# Side-chain replacements in a minibinder against a DUF424 family protein

The target was a DUF424 family protein from a Nitrososphaerales archaeon.

Target sequence: MRCKILSKVHVIVLSKSRFCVKLITSGDIRMANICDADLLNKTISEGNLVIHISPDYFGEEVVDLDEALKIVEETPILNLAGNNIVSKVIEAKYASPRAVREIGCVKFLMVFKFTHTKAQVKKRRRSAKHKEH

Starting binder sequence: NLERQRNFVKKLAKKHGVEFPPQKEGETEEESYEKLYKVLEKIIAKAKDKKDKEFYKSLLKHIGVILGYNVSLSN

Predicted starting complex, target first:
Amino acid sequence: MRCKILSKVHVIVLSKSRFCVKLITSGDIRMANICDADLLNKTISEGNLVIHISPDYFGEEVVDLDEALKIVEETPILNLAGNNIVSKVIEAKYASPRAVREIGCVKFLMVFKFTHTKAQVKKRRRSAKHKEH
Amino acid sequence: NLERQRNFVKKLAKKHGVEFPPQKEGETEEESYEKLYKVLEKIIAKAKDKKDKEFYKSLLKHIGVILGYNVSLSN
């Protein structure tokens, strides 16, 4: 009942969500590797699986949520790690929750927005119908 | 999403002279990702450009995570 009394400082801290981004280009195709900033340099484990979250892969550039989502919107290929960035991408309908892989309580996701002709992402309704029937 | 990934890797395979095996009847999602992983390994071995190799390795490593391989998301 006392959560409403939380200070403006808490609201400001929450709005400062940060993400690491690395942009990679091959020809005219751009790819973005994005992770929640607090995962950087961490090692994720589950059983025998061990995954290191390296700045070489994710993080030459640190951005806020608005910038991260702009990159998500503009980039045809996304390699994502982290519960925050993955949740935002699912909320924005860029991928199905079914496509998420969870390892050690961390969500991972790949998003491909285009076919061989360009970054066309308007197939999800047709693809569901064609694959199911 | 997997179909888009399949088509993209098939285009890369053609660019680098790597065979992309046809989709078999009843192929599971895991089998499809395993095929993409193996094809990308061959593409990387043939690629000469450093930026292309980095691009392809980034795909390979994230697919490895999806498959549950022991990989570092590093490079």
């Amino acid at each position: 009942m006392r959560c409403k009394i939380l200070s403006k400082v808490h609201v400001i801290v929450l709005s400062k969500s940060r993400f690491c981004v690395k942009l990679i280009t091959s020809g005219d195709i751009r790819m973005a590797n994005i992770c929640d900033a607090d995962l950087l340099n961490k090692t994720i484990s589950e059983g025998n699986l061990v995954i290191h979250i390296s700045p070489d892969y994710f993080g030459e550039e640190v951005v806020d949520l608005d910038e991260a989502l702009k990159i998500v919107e503009e980039t045809p290929i996304l390699n994502l790690a982290g519960n925050n960035i993955v949740s935002k991408v699912i909320e924005a309908k860029y991928a199905s929750p079914r496509a998420v892989r969870e390892i050690g309580c961390v969500k991972f996701l790949m998003v491909f927005k285009f076919t061989h002709t360009k970054a066309q992402v308007k197939k999800r309704r047709r693809s569901a119908k064609h694959k199911e029937h | 999403n997997l179909e888009r990934q399949r088509n993209f890797v098939k285009k890369l395979a053609k660019k680098h002279g790597v065979e992309f095996p046809p989709q078999k009847e009843g192929e599971t999602e895991e089998e499809s990702y395993e095929k993409l992983y193996k094809v990308l390994e061959k593409i990387i071995a043939k690629a000469k450009d450093k930026k292309d190799k980095e691009f392809y390795k980034s795909l390979l490593k994230h697919i490895g995570v999806i498959l549950g391989y022991n990989v570092s998301l590093s490079n």

All structures and binding outcomes reported here were predicted by computation, not measured.

Round 1. Next to the starting template, the R4W/K51S/S58Y/L59T variant was predicted to bind worse. In binder helix 3, Y58 added contacts with target I24 and D56, but T59 exchanged target M31 and F112 for M110. A small polar residue may have suited that hydrophobic patch poorly, although its effect was not isolated.

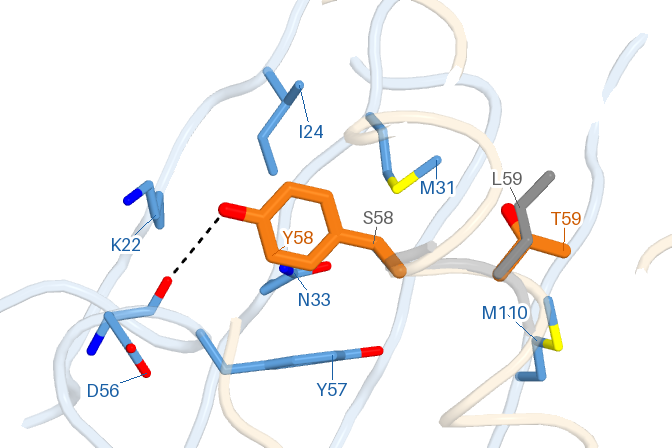
S58Y and L59T, with old side chains in gray, new ones in orange, and target residues including I24, M31, Y57 and M110 in blue. Each close-up shows one of several predicted models, with close polar atoms joined by dashes; the discussion ignores those that don't recur across predictions.

Round 2. R4W/I66V/G68D/V71Y was notable for greatly impairing predicted binding. Binder D68 formed a salt bridge with target R101, but position 66 lost its hydrogen bond to R101 and its packing against target M110. Near the binder's N-terminus, W4 reached target I77 while N1 lost its hydrogen bonds. The losses apparently outweighed the gains.

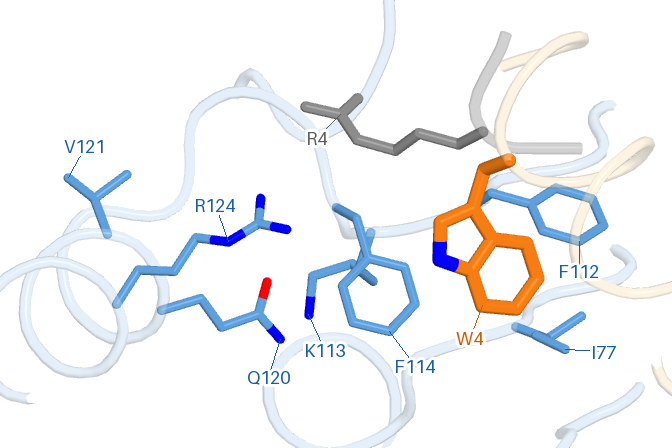
R4W beside target I77, F112, K113 and F114.

Round 3. For H62F/I66M, the prediction was enhanced binding, and the variant became the template. In helix 3, F62 gave up histidine's hydrogen bonds and nestled among target Y57, N79, L80, F108, L109 and M110. Binder M66 added packing against target R101 and F108. This largely nonpolar surface seemed to reward hydrophobic coverage, though either replacement could have been responsible.

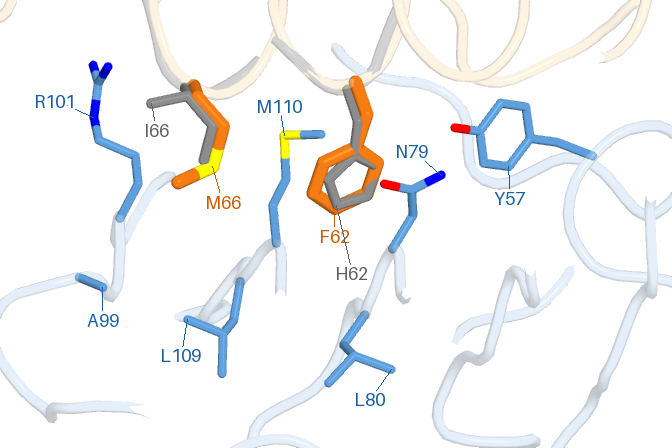
H62F and I66M among target Y57, N79, L80, R101 and M110.

Round 4. The F55M/N75A variant's predicted affinity stayed about level with the template, which was retained. Binder M55 kept phenylalanine's contacts with target I24, T25, S26, I29 and M31, losing only I77, so an aromatic ring appeared dispensable. The terminal A75 lost a hydrogen bond to target D56.

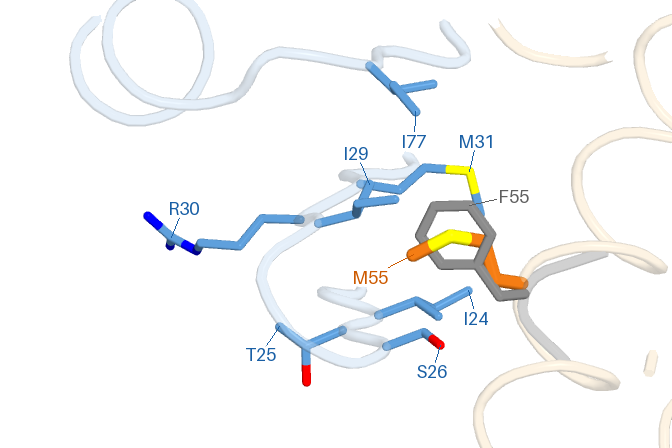
F55M against target I24, I29, M31 and I77.

Round 5. N1M/F55Y/F62N/S72T hurt modelled binding. Binder N62 retained only target N79 and M110, and M1 lost the hydrogen bonds to the target backbone at M110 and F112. Binder Y55 gained one to target I29, which probably could not offset the thinner packing at position 62.

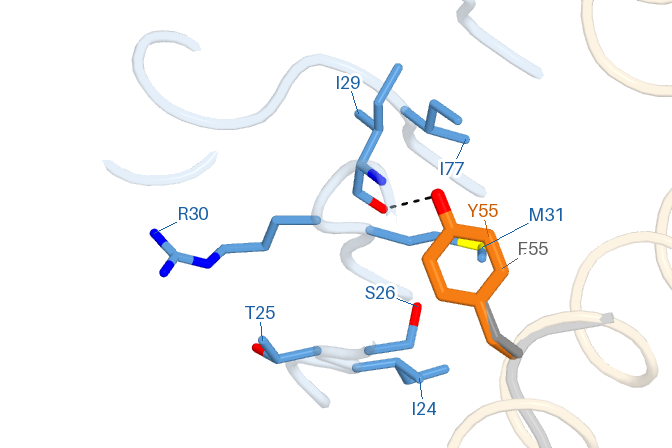
F55Y near target I24, S26, I29 and M31.

Round 6. Compared with the template, the N7Y/G68D/L73S variant was predicted to bind far worse. In the binder's strand, L73 had rested against target I51, Y57 and F58 and paired with the backbone of H52 and S54. Serine kept none of this, suggesting that leucine's packing held the strand in place. Binder Y7 and D68 made little or no contact.

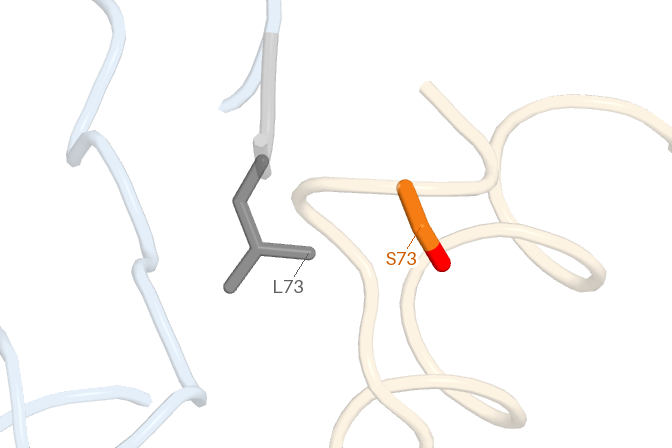
L73S, with the old binder overlaid on the new pose and no target residue near enough to draw.

Round 7. K51Q/L59I/S72D merited attention because it improved predicted binding, and it became the template. In helix 3, Q51 hydrogen-bonded to the backbone of target T25, which lysine had only grazed. Binder I59 preserved the packing against target M31 and F112, while D72 made no stable contact. The new bond was a plausible but unisolated contributor.

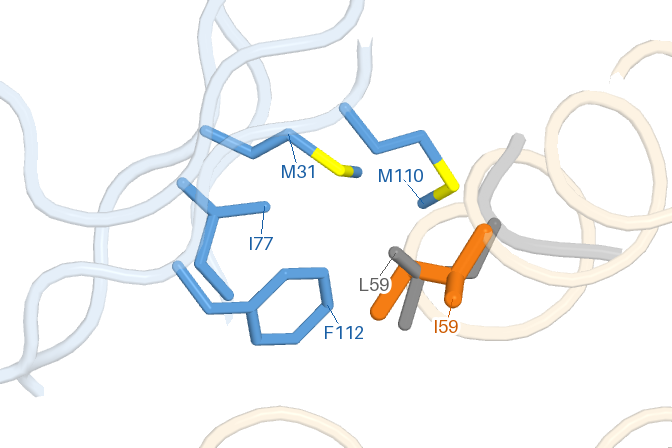
L59I beside target M31, I77, M110 and F112.

Round 8. The computed result for S32T/Y33R/E54K/N70S was enhanced binding, and all four replacements were carried forward. Binder loop residue S70 shifted its packing from target L49 to V50, and neighbouring V71 gained backbone pairing with target V50 and H52. Better strand pairing may have outweighed the change at binder position 54, where a salt bridge to target K22 became a like-charge pair. Binder T32 and R33, in helix 2, lay outside the interface.

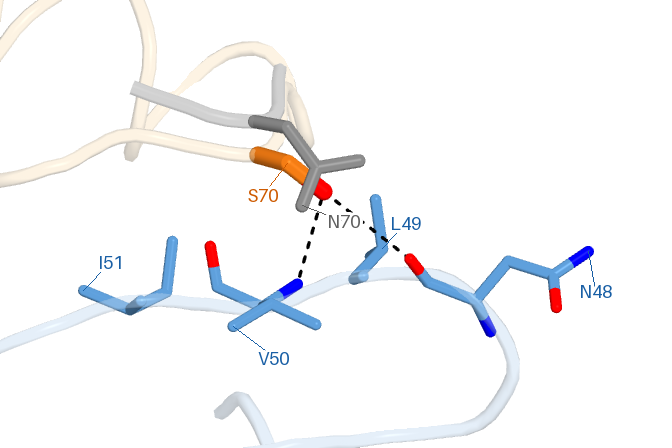
N70S alongside target N48, L49, V50 and I51.

Round 9. The F8E/M66Q/L73M variant's predicted affinity fell below the template's. In helix 1, E8 lost target I29 and I77, while Q66 lost methionine's packing, both consistent with polar groups fitting hydrophobic surfaces poorly. Binder M73 kept leucine's side-chain contacts but not its backbone pairing.

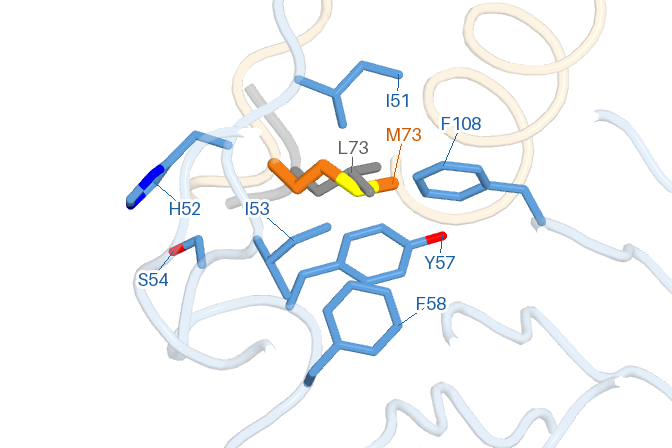
L73M among target I51, H52, S54, Y57 and F58.

Round 10. Q51S/V71M/L73V/S74Y weakened binding in the model. Binder positions 71 and 73 both lost their backbone pairing, and V73 had no lasting contact, suggesting that the strand had come loose. Binder S51 also lacked the hydrogen bond to target T25.

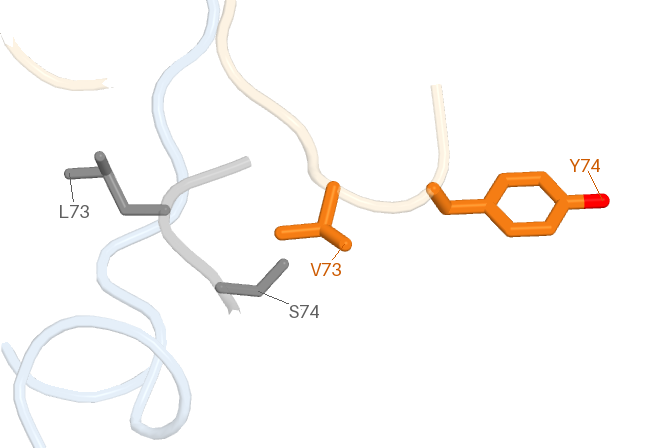
L73V and S74Y, with the old binder superimposed on the new pose and no target residue within drawing range.

Round 11. Relative to the template, the F8H/F55H/V65A variant was expected to bind far worse. Binder H55 lost target I24, T25 and I77, and A65 gave up valine's packing against target I51 and F108, whereas H8 kept its partners. Reduced hydrophobic surface along helix 3 was a likely cause.

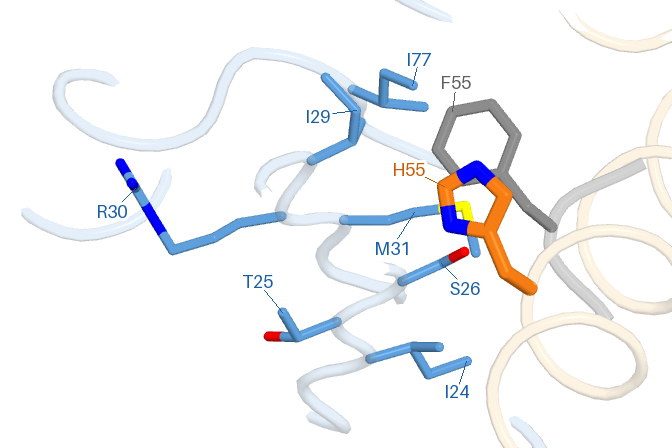
F55H with target I24, S26, I29, M31 and I77.

Round 12. K24E/K38A/D72S was of interest for leaving predicted binding essentially unchanged, and the template was kept. Binder positions 24 and 38 lay outside the interface. Binder S72 only brushed target H52, so aspartate's packing there appeared to matter little.

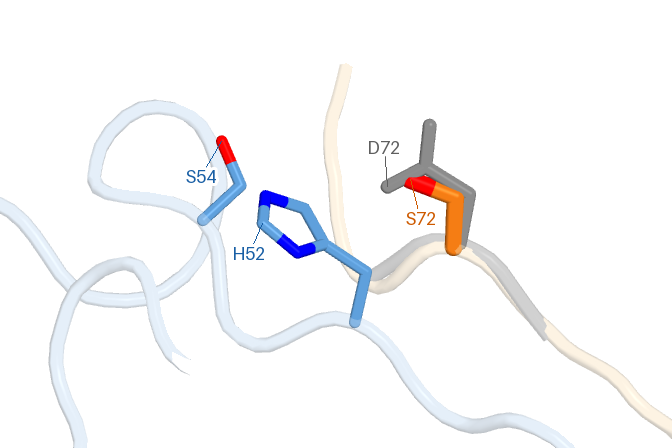
D72S near target H52 and S54.

Round 13. For F62Q/V71W/D72F/L73I, the prediction was reduced binding. Binder Q62 hydrogen-bonded to the target backbone at L80 and L109, as histidine had, but lost packing against target Y57 and F108. Binder I73 disengaged, and W71 took over its hydrophobic partners while losing the pairing with target H52. These substitute contacts were apparently insufficient.

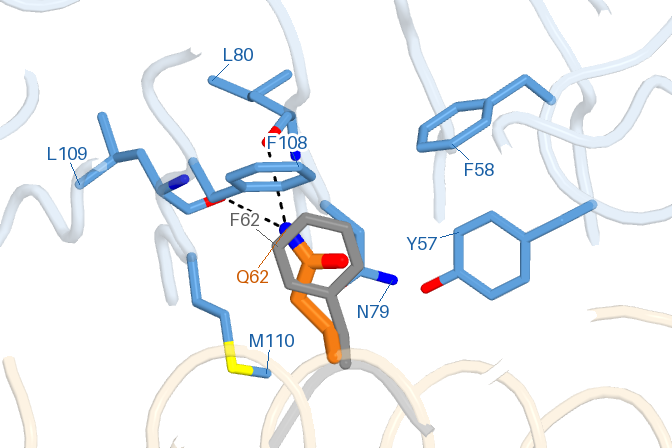
F62Q among target Y57, N79, L80, F108, L109 and M110.

Round 14. The Q51N/S74Y variant's computed affinity sank below the template's. Binder N51, one methylene shorter than glutamine, no longer bonded to target T25, suggesting that reach mattered. Binder Y74 lay against target D56, but D72 lost target H52, so the loop replacement may also have contributed.

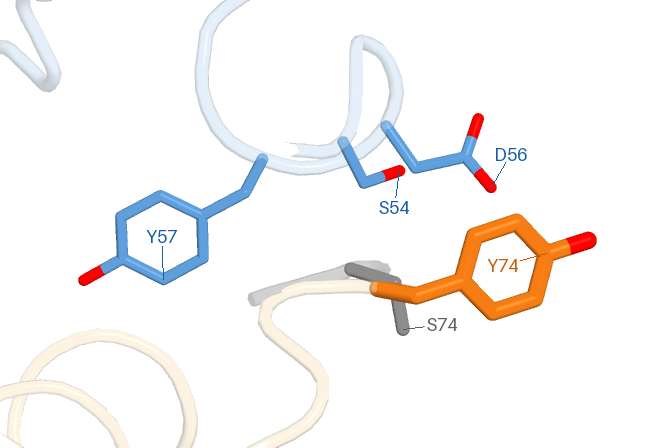
S74Y beside target S54, D56 and Y57.

Round 15. E30L/S58F/V65F/D72T severely hurt predicted binding. Binder F58 added target K22 and I24, but F65 lost target F108, and the unchanged M66 lost both F108 and M110. The larger rings may have kept helix 3 from seating properly. Binder L30 and T72 made no persistent contact.

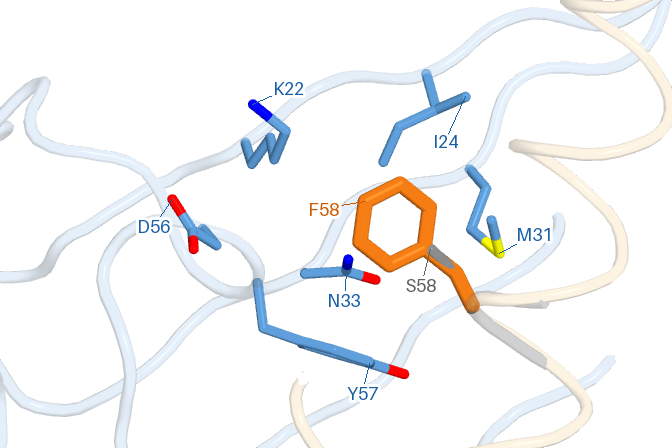
S58F against target K22, I24, M31 and Y57.

Round 16. Next to the template, the I59R/F62L variant was predicted to bind worse. Binder R59 formed hydrogen bonds with target L78 and N79 but left F112, and L62 lost target L80 and F108. A charge in nonpolar surroundings, a less completely filled site, or both could have explained the decline.

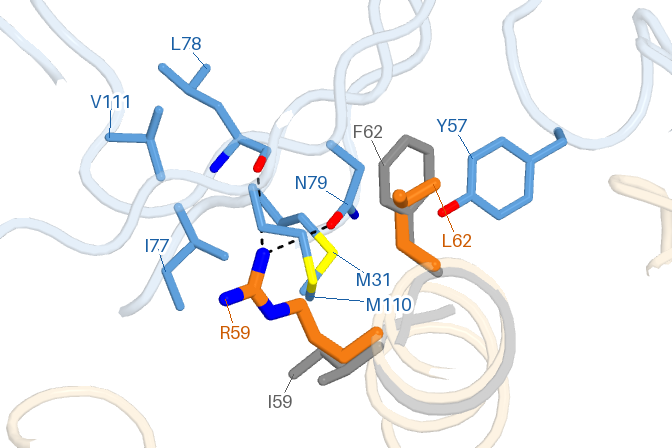
I59R and F62L among target M31, Y57, L78, N79 and M110.

Round 17. Q51F/S58F/F62L/V71L was noteworthy for sharply impairing modelled binding. Binder L71 preserved strand pairing, but F51 lost the bond to target T25, and L62 touched only target N79 and M110. Binder F58 again added contacts, which apparently did not compensate.

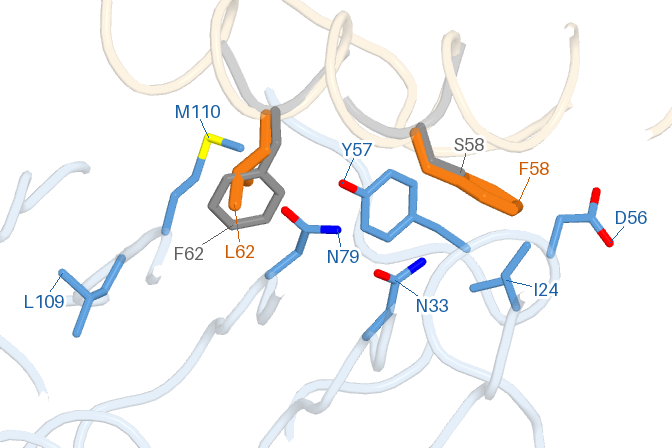
S58F and F62L near target I24, Y57, N79 and M110.

Round 18. The prediction for N1Q/Q23L was no appreciable change in binding, and the template was retained. Binder Q1 kept the hydrogen bond to target F112 and traded the one to M110 for packing against V111, seemingly an even exchange. Binder L23 did not engage the target.

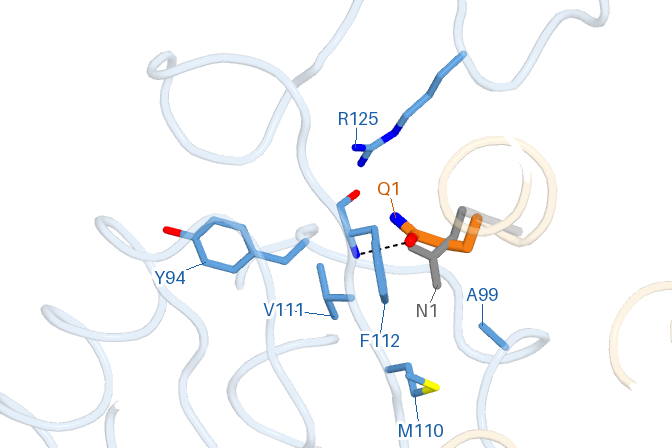
N1Q beside target M110, V111 and F112.

The best design was the template from round 8, carrying S32T, Y33R, K51Q, E54K, L59I, H62F, I66M, N70S and S72D. It was predicted to bind far better than the starting design, and its interface was modelled with confidence.

Final binder sequence: NLERQRNFVKKLAKKHGVEFPPQKEGETEEETREKLYKVLEKIIAKAKDKQDKKFYKSILKFIGVMLGYSVDLSN

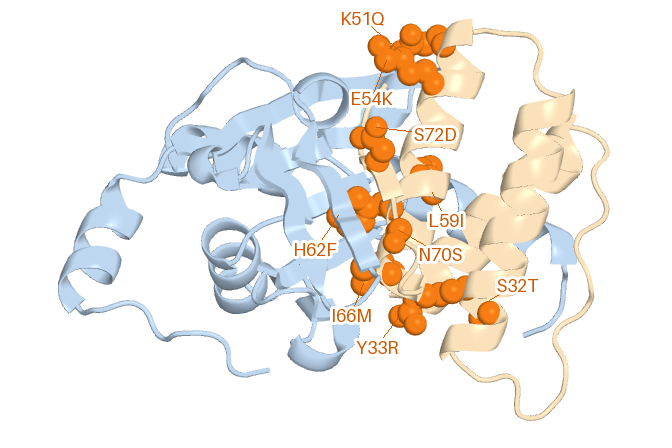
The final complex, with the target in pale blue, the binder in pale orange and side chains that differ from the start as orange spheres.

Overall, the predictions favored a hydrophobic face on binder helix 3: phenylalanine or methionine at 55, isoleucine or leucine at 59, phenylalanine at 62, valine at 65 and methionine at 66. Together with binder F8, these covered target I29, M31, Y57, F108, M110 and F112. They also favored a strand paired with target V50, H52 and S54, with serine at 70, valine at 71 and especially leucine at 73. At the edges, they favored glutamine at 51 and an amide side chain at 1, both bonding to the target backbone.

The predictions disfavored variants with polar or smaller residues at 62, polar residues elsewhere on the hydrophobic face, aromatic bulk at 58 or 65, or any tested replacement of L73. Because replacements were always made in combination, these preferences for individual positions remained inferences.